# Edits to a minibinder against a DUF5318 domain-containing protein

The binder covered a target surface made up of an arginine-rich helix, adjoining strands, a loop of mostly small residues, and a second helix bearing acidic and leucine side chains. The target was a DUF5318 domain-containing protein from Actinomycetota, possibly a single domain of it, and the binder was an 88-residue minibinder. All structures and effects on binding were computed, not measured, and may be mistaken.

Target sequence: MAFHPAIAAKDAAAGVGAVDYRLQRRRTLADLKAGKVAPSEVCDAHPELLRVARNCASPSATACPVCAVVGHLSVVHYVFGTRLPASGKLALSEEELDRYLRLTGEFSAYQVEVCSECGWNHLIRRIPLRP

Starting binder sequence: QRLEELATVTARLPDGKVYRLILYALGDEDEPEDEYDYFLEAYSPNTLSIQILADGSREELEEAVRRLERGETVVLNGVVIVPDPARR

The predicted pose of the binder on its target:
């Protein structure tokens, strides 16, 4: 299922602690390699996420796990918390994330990877942003 | 979930930046450790962002780390990883 900030907002509102999605990601990629899921089932990034990846985000140093090309994959963060929009706030740089560590309030970030070329997308981590 | 750091090394990735690379074992709390998965990941300086370089067998990933520690360049999943001669 494609990442969408509205889904993340429900989890953040429920007060869910740190979550690691790396095991799910590995299993999904293994299923893809084994032919148990079709590429269209995992390369289904939401159009808004693709727009962010193409126009705003900096490429990751690593390759898209589907395309195998460095430069196709980006990592973006959506921050939820005190006085932020219910749908979350996009953070595109380490500096933007770092500022939340010093703000009064409770914040958390969902880290998402997205391939601008094939549409692969997956959650990586949800982490609290606190000093 | 249970996470165990197995090794760490600094290296330069294709974007020209130096990262702390960490080899992790990761599994659910109720799993025996021999069923854990292994990941080699690049951590940003503030540790708030990660980039997954590879997952695989512990043996394969530990050897990659040892090669980097010896000053050898490693290629994982098409990513050229250059050892960092400057220690931090």
């Amino acid at each position: 299922m494609a990442f969408h900030p509205a889904i993340a907002a429900k989890d953040a509102a429920a007060g869910v602690g740190a979550v690691d999605y790396r095991l799910q990601r590995r299993r999904t990629l293994a299923d893809l390699k084994a032919g148990k899921v079709a590429p269209s089932e995992v390369c289904d990034a939401h159009p808004e996420l693709l727009r962010v990846a193409r126009n705003c985000a900096s490429p990751s140093a690593t390759a898209c796990p589907v395309c195998a090309v460095v430069g196709h994959l980006s990592v973006v963060h959506y921050v939820f918390g005190t006085r932020l929009p219910a749908s979350g706030k996009l953070a595109l740089s380490e500096e933007e994330l770092d500022r939340y560590l010093r703000l009064t309030g409770e914040f958390s970030a969902y880290q998402v990877e997205v391939c601008s070329e094939c549409g692969w997308n997956h959650l990586i981590r949800r982490i609290p942003l606190r000093p | 979930q249970r996470l165990e750091e197995l090794a760490t090394v600094t290296a330069r990735l294709p974007d020209g930046k130096v990262y702390r690379l960490i080899l992790y074992a990761l599994g659910d709390e109720d799993e025996p450790e021999d069923e854990y998965d292994y990941f080699l990941e690049a951590y940003s300086p503030n540790t708030l962002s990660i980039q997954i370089l590879a997952d695989g067998s512990r043996e394969e990933l530990e050897e990659a780390v040892r090669r980097l520690e010896r000053g050898e360049t490693v290629v994982l999943n098409g990513v050229v990883i250059v050892p960092d001669p400057a220690r931090r």

Each candidate was made from, and compared with, the baseline, meaning the best design up to that point. The starting binder was the first baseline.

(1) Histidine in place of binder Ser44 was predicted to impair binding. This loop serine had only grazed target Glu94. The candidate could not be placed reliably on the target, and so faint an original contact did not explain the loss.

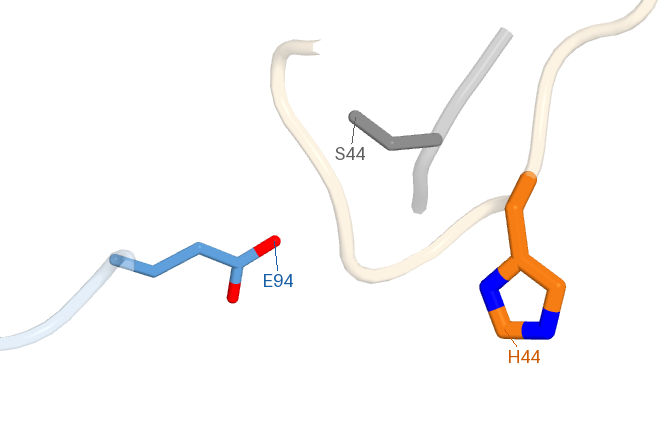
Histidine in place of Ser44 near target Glu94, with the old side chain in gray, the new one in orange and the target in blue. Dashes in these pictures mark polar contacts in a single prediction; the discussion ignores those that don't recur across predictions.

(2) With aspartate in place of binder Asn46, computed binding went down. The loop asparagine had rested against target Glu94 and hydrogen-bonded to it. No dependable pose emerged, but exchanging a hydrogen-bond donor for a negative charge beside a glutamate plausibly introduced repulsion.

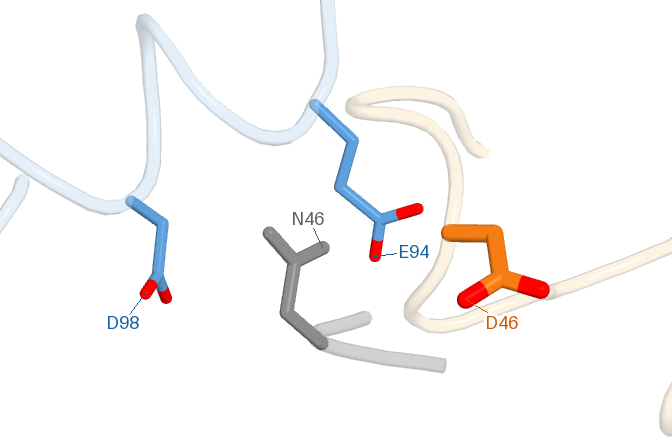
Aspartate in place of Asn46, overlaid on the baseline pose, with target Glu94 and Asp98.

(3) Valine in place of binder Ile50 was predicted to be neutral and was not kept. The loop isoleucine had packed against target Arg22, Ile124 and Arg125, while its backbone hydrogen-bonded to target Gln111. Valine retained only that bond and the Arg125 contact. As the pose shifted, binder Ile52 reached target Thr62 and binder Asp37 stopped packing against target Arg26. The extra bulk of isoleucine thus seemed dispensable.

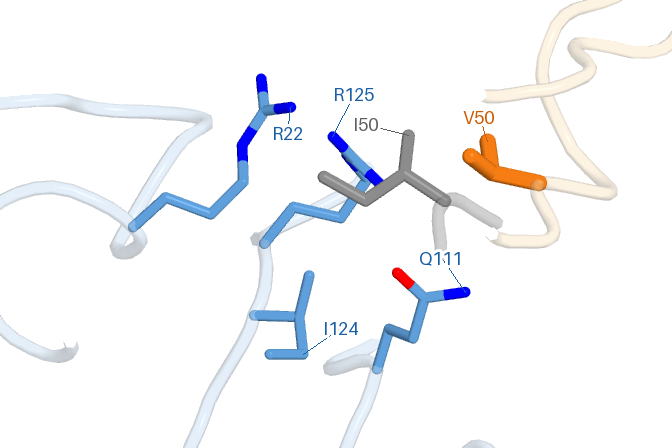
Valine in place of Ile50, with target Arg22, Gln111, Ile124 and Arg125.

(4) Tryptophans in place of binder Leu26 and Asp55 were predicted to be strongly deleterious. Leu26, on strand 2, had lain against target Asp20 and Leu23, and Asp55, on strand 4, had formed a salt bridge with target Arg26. The new arrangement was uncertain; crowding by the large rings or loss of the charge pair could have been responsible.

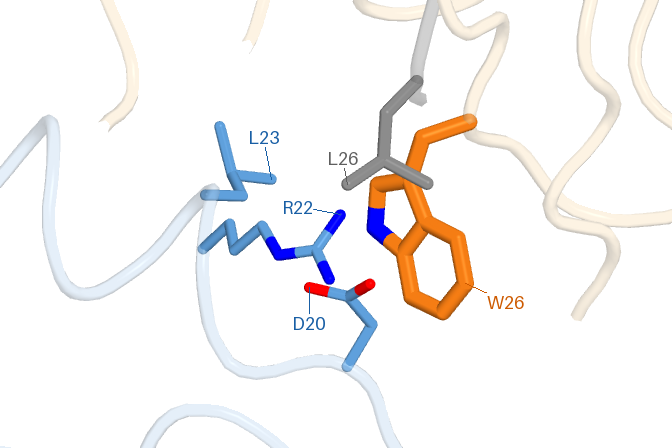
Tryptophan in place of Leu26, with target Asp20, Arg22 and Leu23.

(5) The candidate with aspartate in place of binder Asn77 ranked worse. This loop position had made only marginal contact with target Ala63, and the edited binder had no trustworthy pose, leaving the cause unclear.

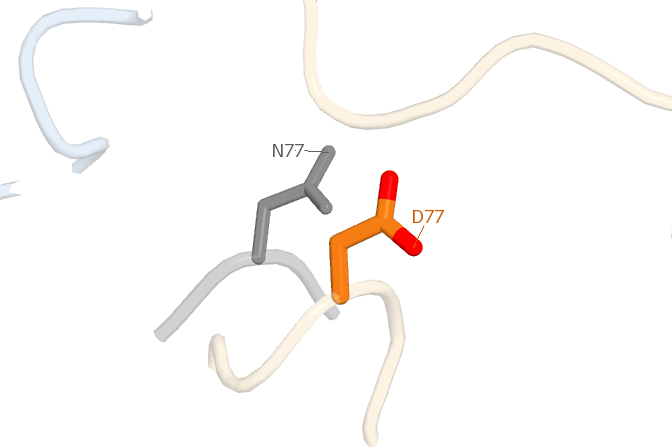
Aspartate in place of Asn77, with no target residue near enough to be drawn.

(6) Glycine in place of binder Ile50 was predicted to improve binding, and this candidate became the baseline. The side-chain packing disappeared, but the backbone now hydrogen-bonded to target Arg125 as well as Gln111. Binder Pro14, Tyr19 and Thr47 gained contacts with target Val70, Ala61 and Glu94, respectively. Glycine may have let the loop adopt a shape that isoleucine and valine, both branched next to the backbone, disfavored.

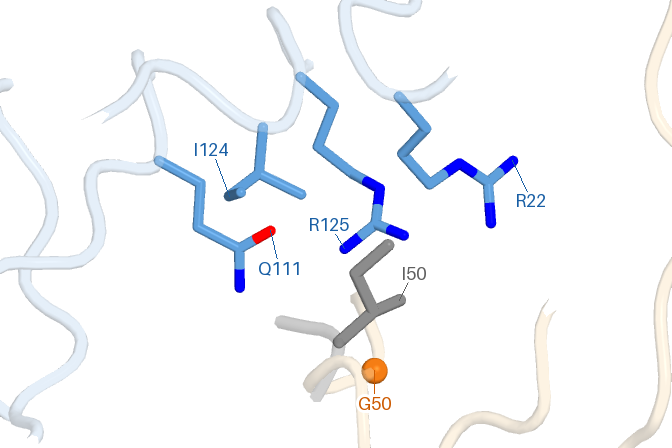
Glycine in place of Ile50, with target Arg22, Gln111, Ile124 and Arg125.

(7) With leucine in place of binder Glu41 and isoleucine in place of Leu48, computed binding went down sharply. Glu41, on strand 3, had formed salt bridges with target Arg22 and Arg125, and the loop backbone at Leu48 had hydrogen-bonded to target Glu94. The complex could not be modelled with confidence. Leucine could not have supplied those salt bridges, although the isoleucine may also have disturbed the loop.

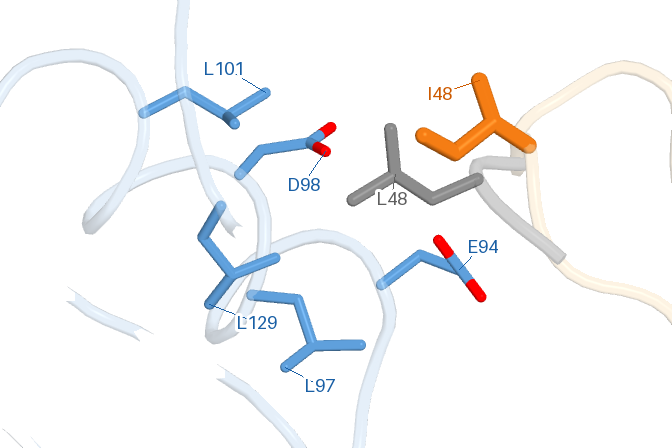
Isoleucine in place of Leu48, overlaid on the baseline pose, with target Glu94, Leu97, Asp98, Leu101 and Leu129.

(8) Glutamate in place of binder Gln51 was predicted to be deleterious. The glutamine, on strand 4, had hydrogen-bonded to target Ser60 and touched Val75, whereas glutamate held no lasting contact. The binder shifted, and its residues 13 to 15 lost their packing against target Ala61 and Val70. New polar contacts with target Arg26 and Glu94 apparently did not compensate.

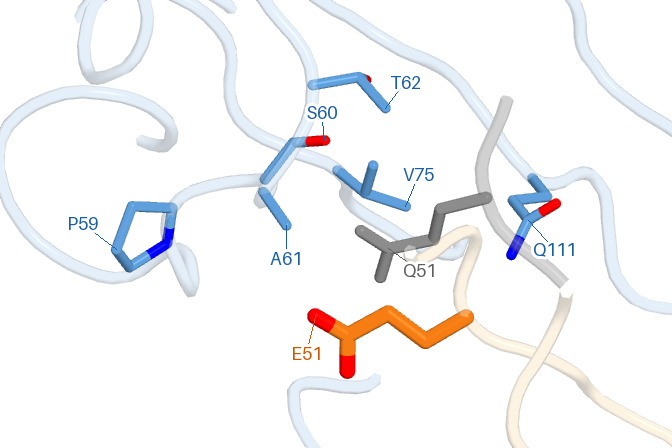
Glutamate in place of Gln51, with target residues including Ser60, Ala61, Val75 and Gln111.

(9) The candidate with lysine in place of binder Ser49 was predicted to bind far more weakly. The loop serine had hydrogen-bonded to target Gln111 and sat against Arg125. Lysine's placement was unresolved, but a long, positive side chain probably fitted poorly next to that arginine.

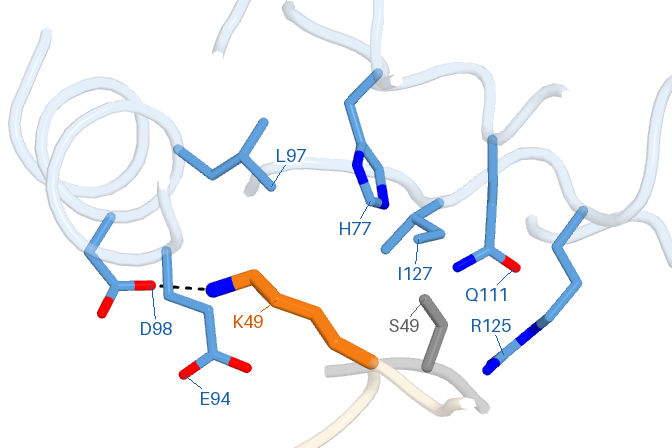
Lysine in place of Ser49, with target residues including Gln111, Arg125 and Ile127.

(10) Isoleucine in place of binder Leu13, together with glutamate in place of Leu26, ranked far worse. Leu13, on strand 1, had touched target Ala61, and Leu26 had packed against target Asp20, Arg22 and Leu23. No reliable pose was obtained. A carboxylate beside an aspartate and a leucine was a plausible liability, but neither edit was tested alone.

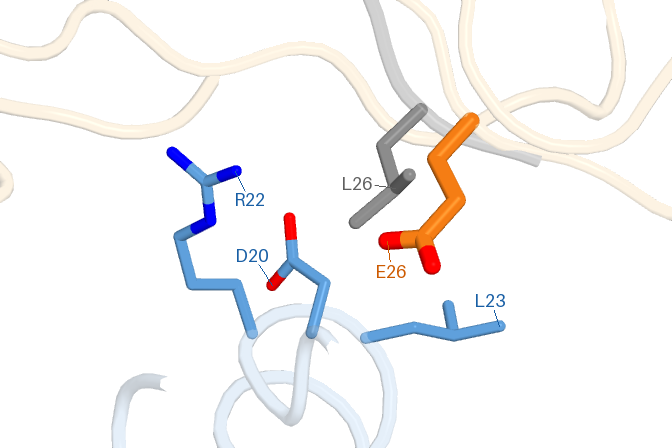
Glutamate in place of Leu26, with target Asp20, Arg22 and Leu23.

(11) Lysine in place of binder Phe39 and glutamine in place of Glu41 were predicted to impair binding severely. On strand 3, the phenyl ring had lain against target Arg22 and Arg26, and the glutamate had paired with target Arg22 and Arg125. The new contacts could not be established, but adding a positive charge and removing a negative one presumably suited these arginines poorly.

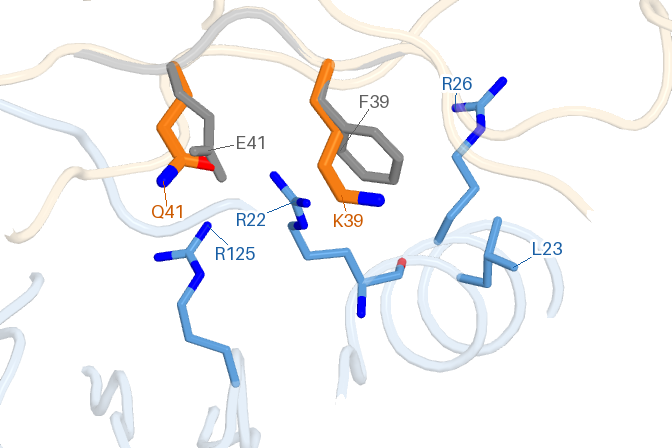
Lysine in place of Phe39 and glutamine in place of Glu41, overlaid on the baseline pose, with target Arg22, Leu23, Arg26 and Arg125.

(12) With serine in place of binder Gly27 and valine in place of Ile52, computed binding went down. Position 27, on strand 2, brushed target Leu23 both before and after. On strand 4, valine kept the contacts with target Arg22 and Arg25 but no longer reached Ile124. Elsewhere, contacts with target Ala61, Thr62 and Val75 were lost and one with Asp20 was gained. Looser packing was a likely cause, though the edits were not separated.

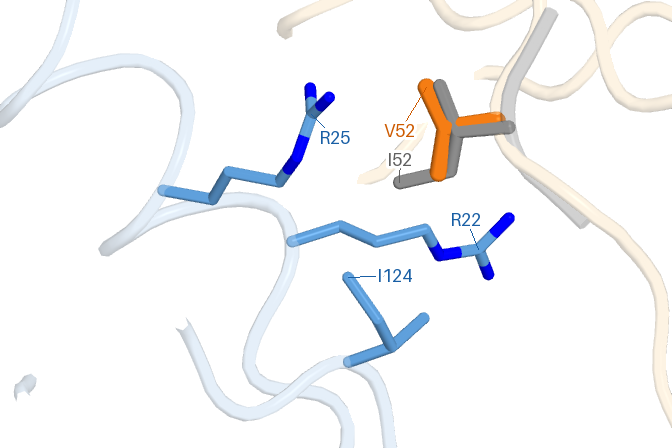
Valine in place of Ile52, with target Arg22, Arg25 and Ile124.

(13) Histidine in place of binder Pro45, combined with glutamate in place of Gln51, was predicted to be beneficial, and both entered the baseline. The loop proline had made no consistent contact, and histidine only skimmed target Glu94, with which binder Thr47 and Leu48 lost contacts. Glu51 this time preserved glutamine's interactions with target Ser60 and Val75. Because glutamate alone had ranked worse, replacing the proline appeared to make the difference in this pairing, perhaps by freeing the loop. The contacts themselves did not explain the gain.

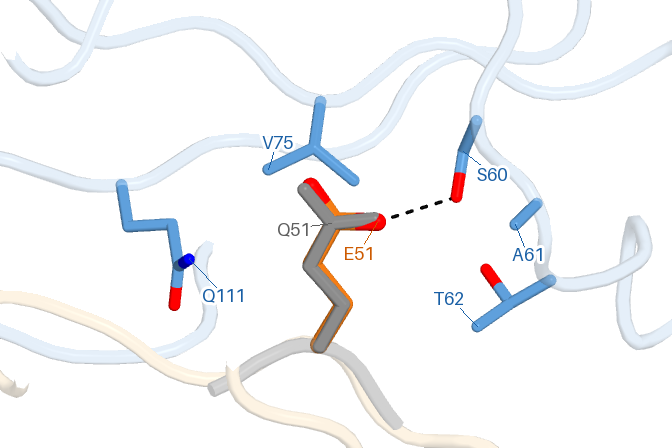
Glutamate in place of Gln51, with target Ser60, Ala61, Thr62, Val75 and Gln111.

(14) The candidate with tyrosine in place of binder His45 and methionine in place of Val79 ranked far worse. His45 had scarcely met target Glu94, whereas Val79, on strand 6, had nestled against target Thr62, Ala63 and Val70. Either larger side chain might have been hard to accommodate, but no credible pose was available to show which.

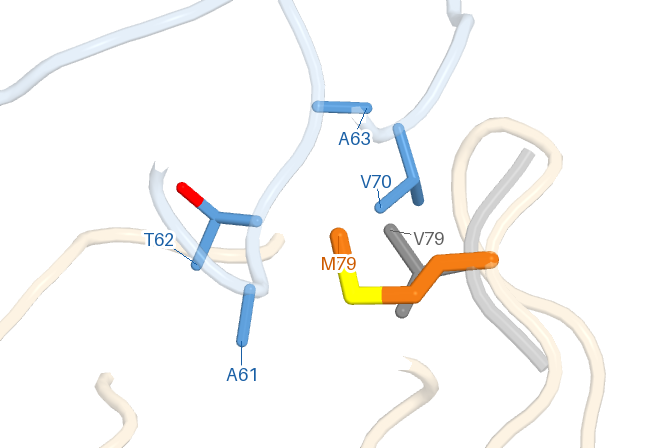
Methionine in place of Val79, overlaid on the baseline pose, with target Ala61, Thr62, Ala63 and Val70.

(15) With glutamate in place of binder Leu3, computed binding went up, and the edit was carried forward. The leucine, on strand 1, had hardly reached target Arg22, while glutamate formed a salt bridge with it. That attraction seemingly outweighed the nearby like charge of target Asp20.

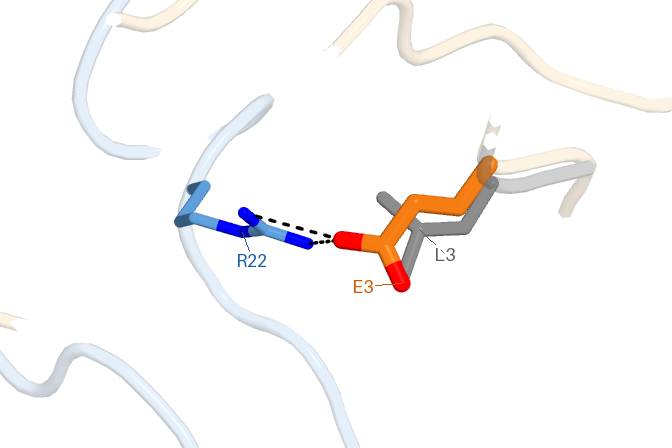
Glutamate in place of Leu3, with target Arg22.

(16) Serine in place of binder Thr10 left computed binding essentially unchanged, and the baseline stood. Consistent with this, neither residue at this strand 1 position kept up any contact with the target.

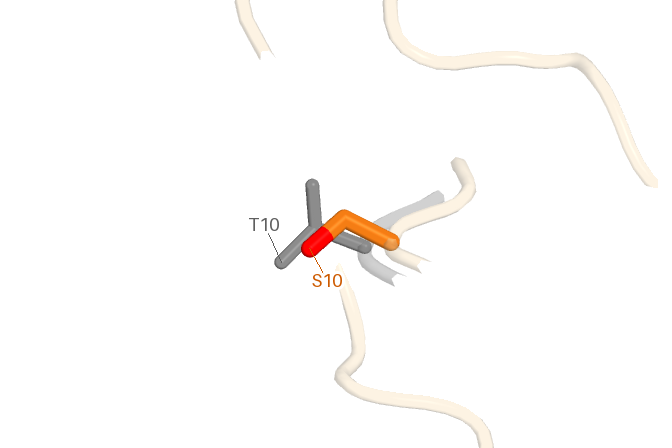
Serine in place of Thr10, with no target residue near enough to be drawn.

(17) Glutamate in place of binder Asp37 and arginine in place of Glu41, both on strand 3, were predicted to be highly deleterious. Position 37 traded its salt bridge with target Arg26 for one with Arg22 and lost contact with Leu23. Arg41 hydrogen-bonded to target Gln111, but gave up the salt bridges to Arg22 and Arg125 and brought a like charge close to the latter. The pose shifted, breaking the salt bridge of binder Glu3 and contacts with target Ala61 and Val70. Charge reversal was a plausible cause, although it was not isolated.

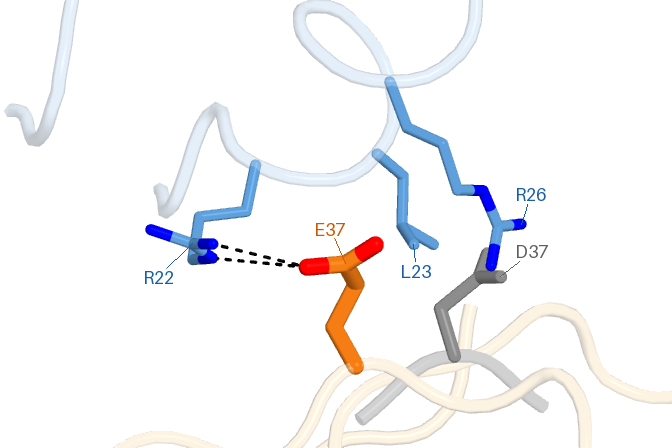
Glutamate in place of Asp37, with target Arg22, Leu23 and Arg26.

The best design overall was candidate 15, which carried glutamate in place of Leu3, histidine in place of Pro45, glycine in place of Ile50 and glutamate in place of Gln51. It ranked far better than the starting binder, and its interface was modelled with confidence.

Final binder sequence: QREEELATVTARLPDGKVYRLILYALGDEDEPEDEYDYFLEAYSHNTLSGEILADGSREELEEAVRRLERGETVVLNGVVIVPDPARR

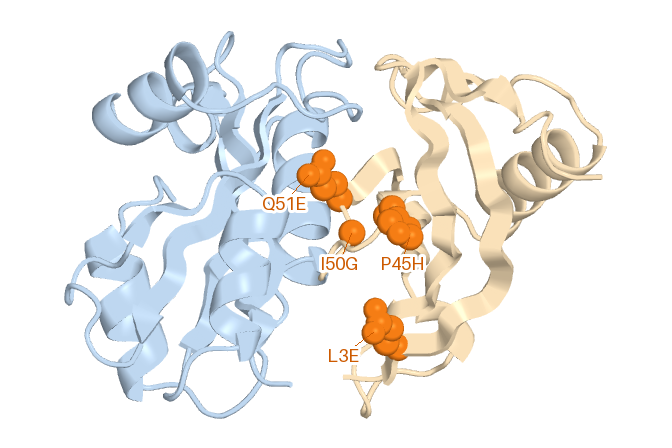
The whole final complex, with the target in pale blue, the binder in pale orange and the side chains that differ from the start as orange spheres.

Taken together, the predictions favored acidic binder side chains facing the target's arginines: Glu3 and Glu41 at Arg22, Glu41 also at Arg125, and Asp37 and Asp55 at Arg26. Nonpolar binder Leu26, Phe39 and Ile52 packed along the arginine-rich helix, while Leu13, Pro14, Tyr19, Leu53 and Val79 covered the target loop between Ala61 and Val70. Binder Leu48 met target Leu97 and Leu101. Beside target Gln111 and Arg125, the models preferred small binder residues, with Ser49 offering a hydrogen bond and Gly50 bonding through its backbone. Binder Glu51 was favored only alongside His45.

The predictions argued against new positive charges near the target's arginines, an acid at binder position 46 beside target Glu94, and, for unclear reasons, histidine at binder position 44 or aspartate at 77. On the less direct evidence of paired edits, they also disfavored replacing the binder's Glu41, shortening its Ile52, or adding bulk at its positions 26, 55 and 79.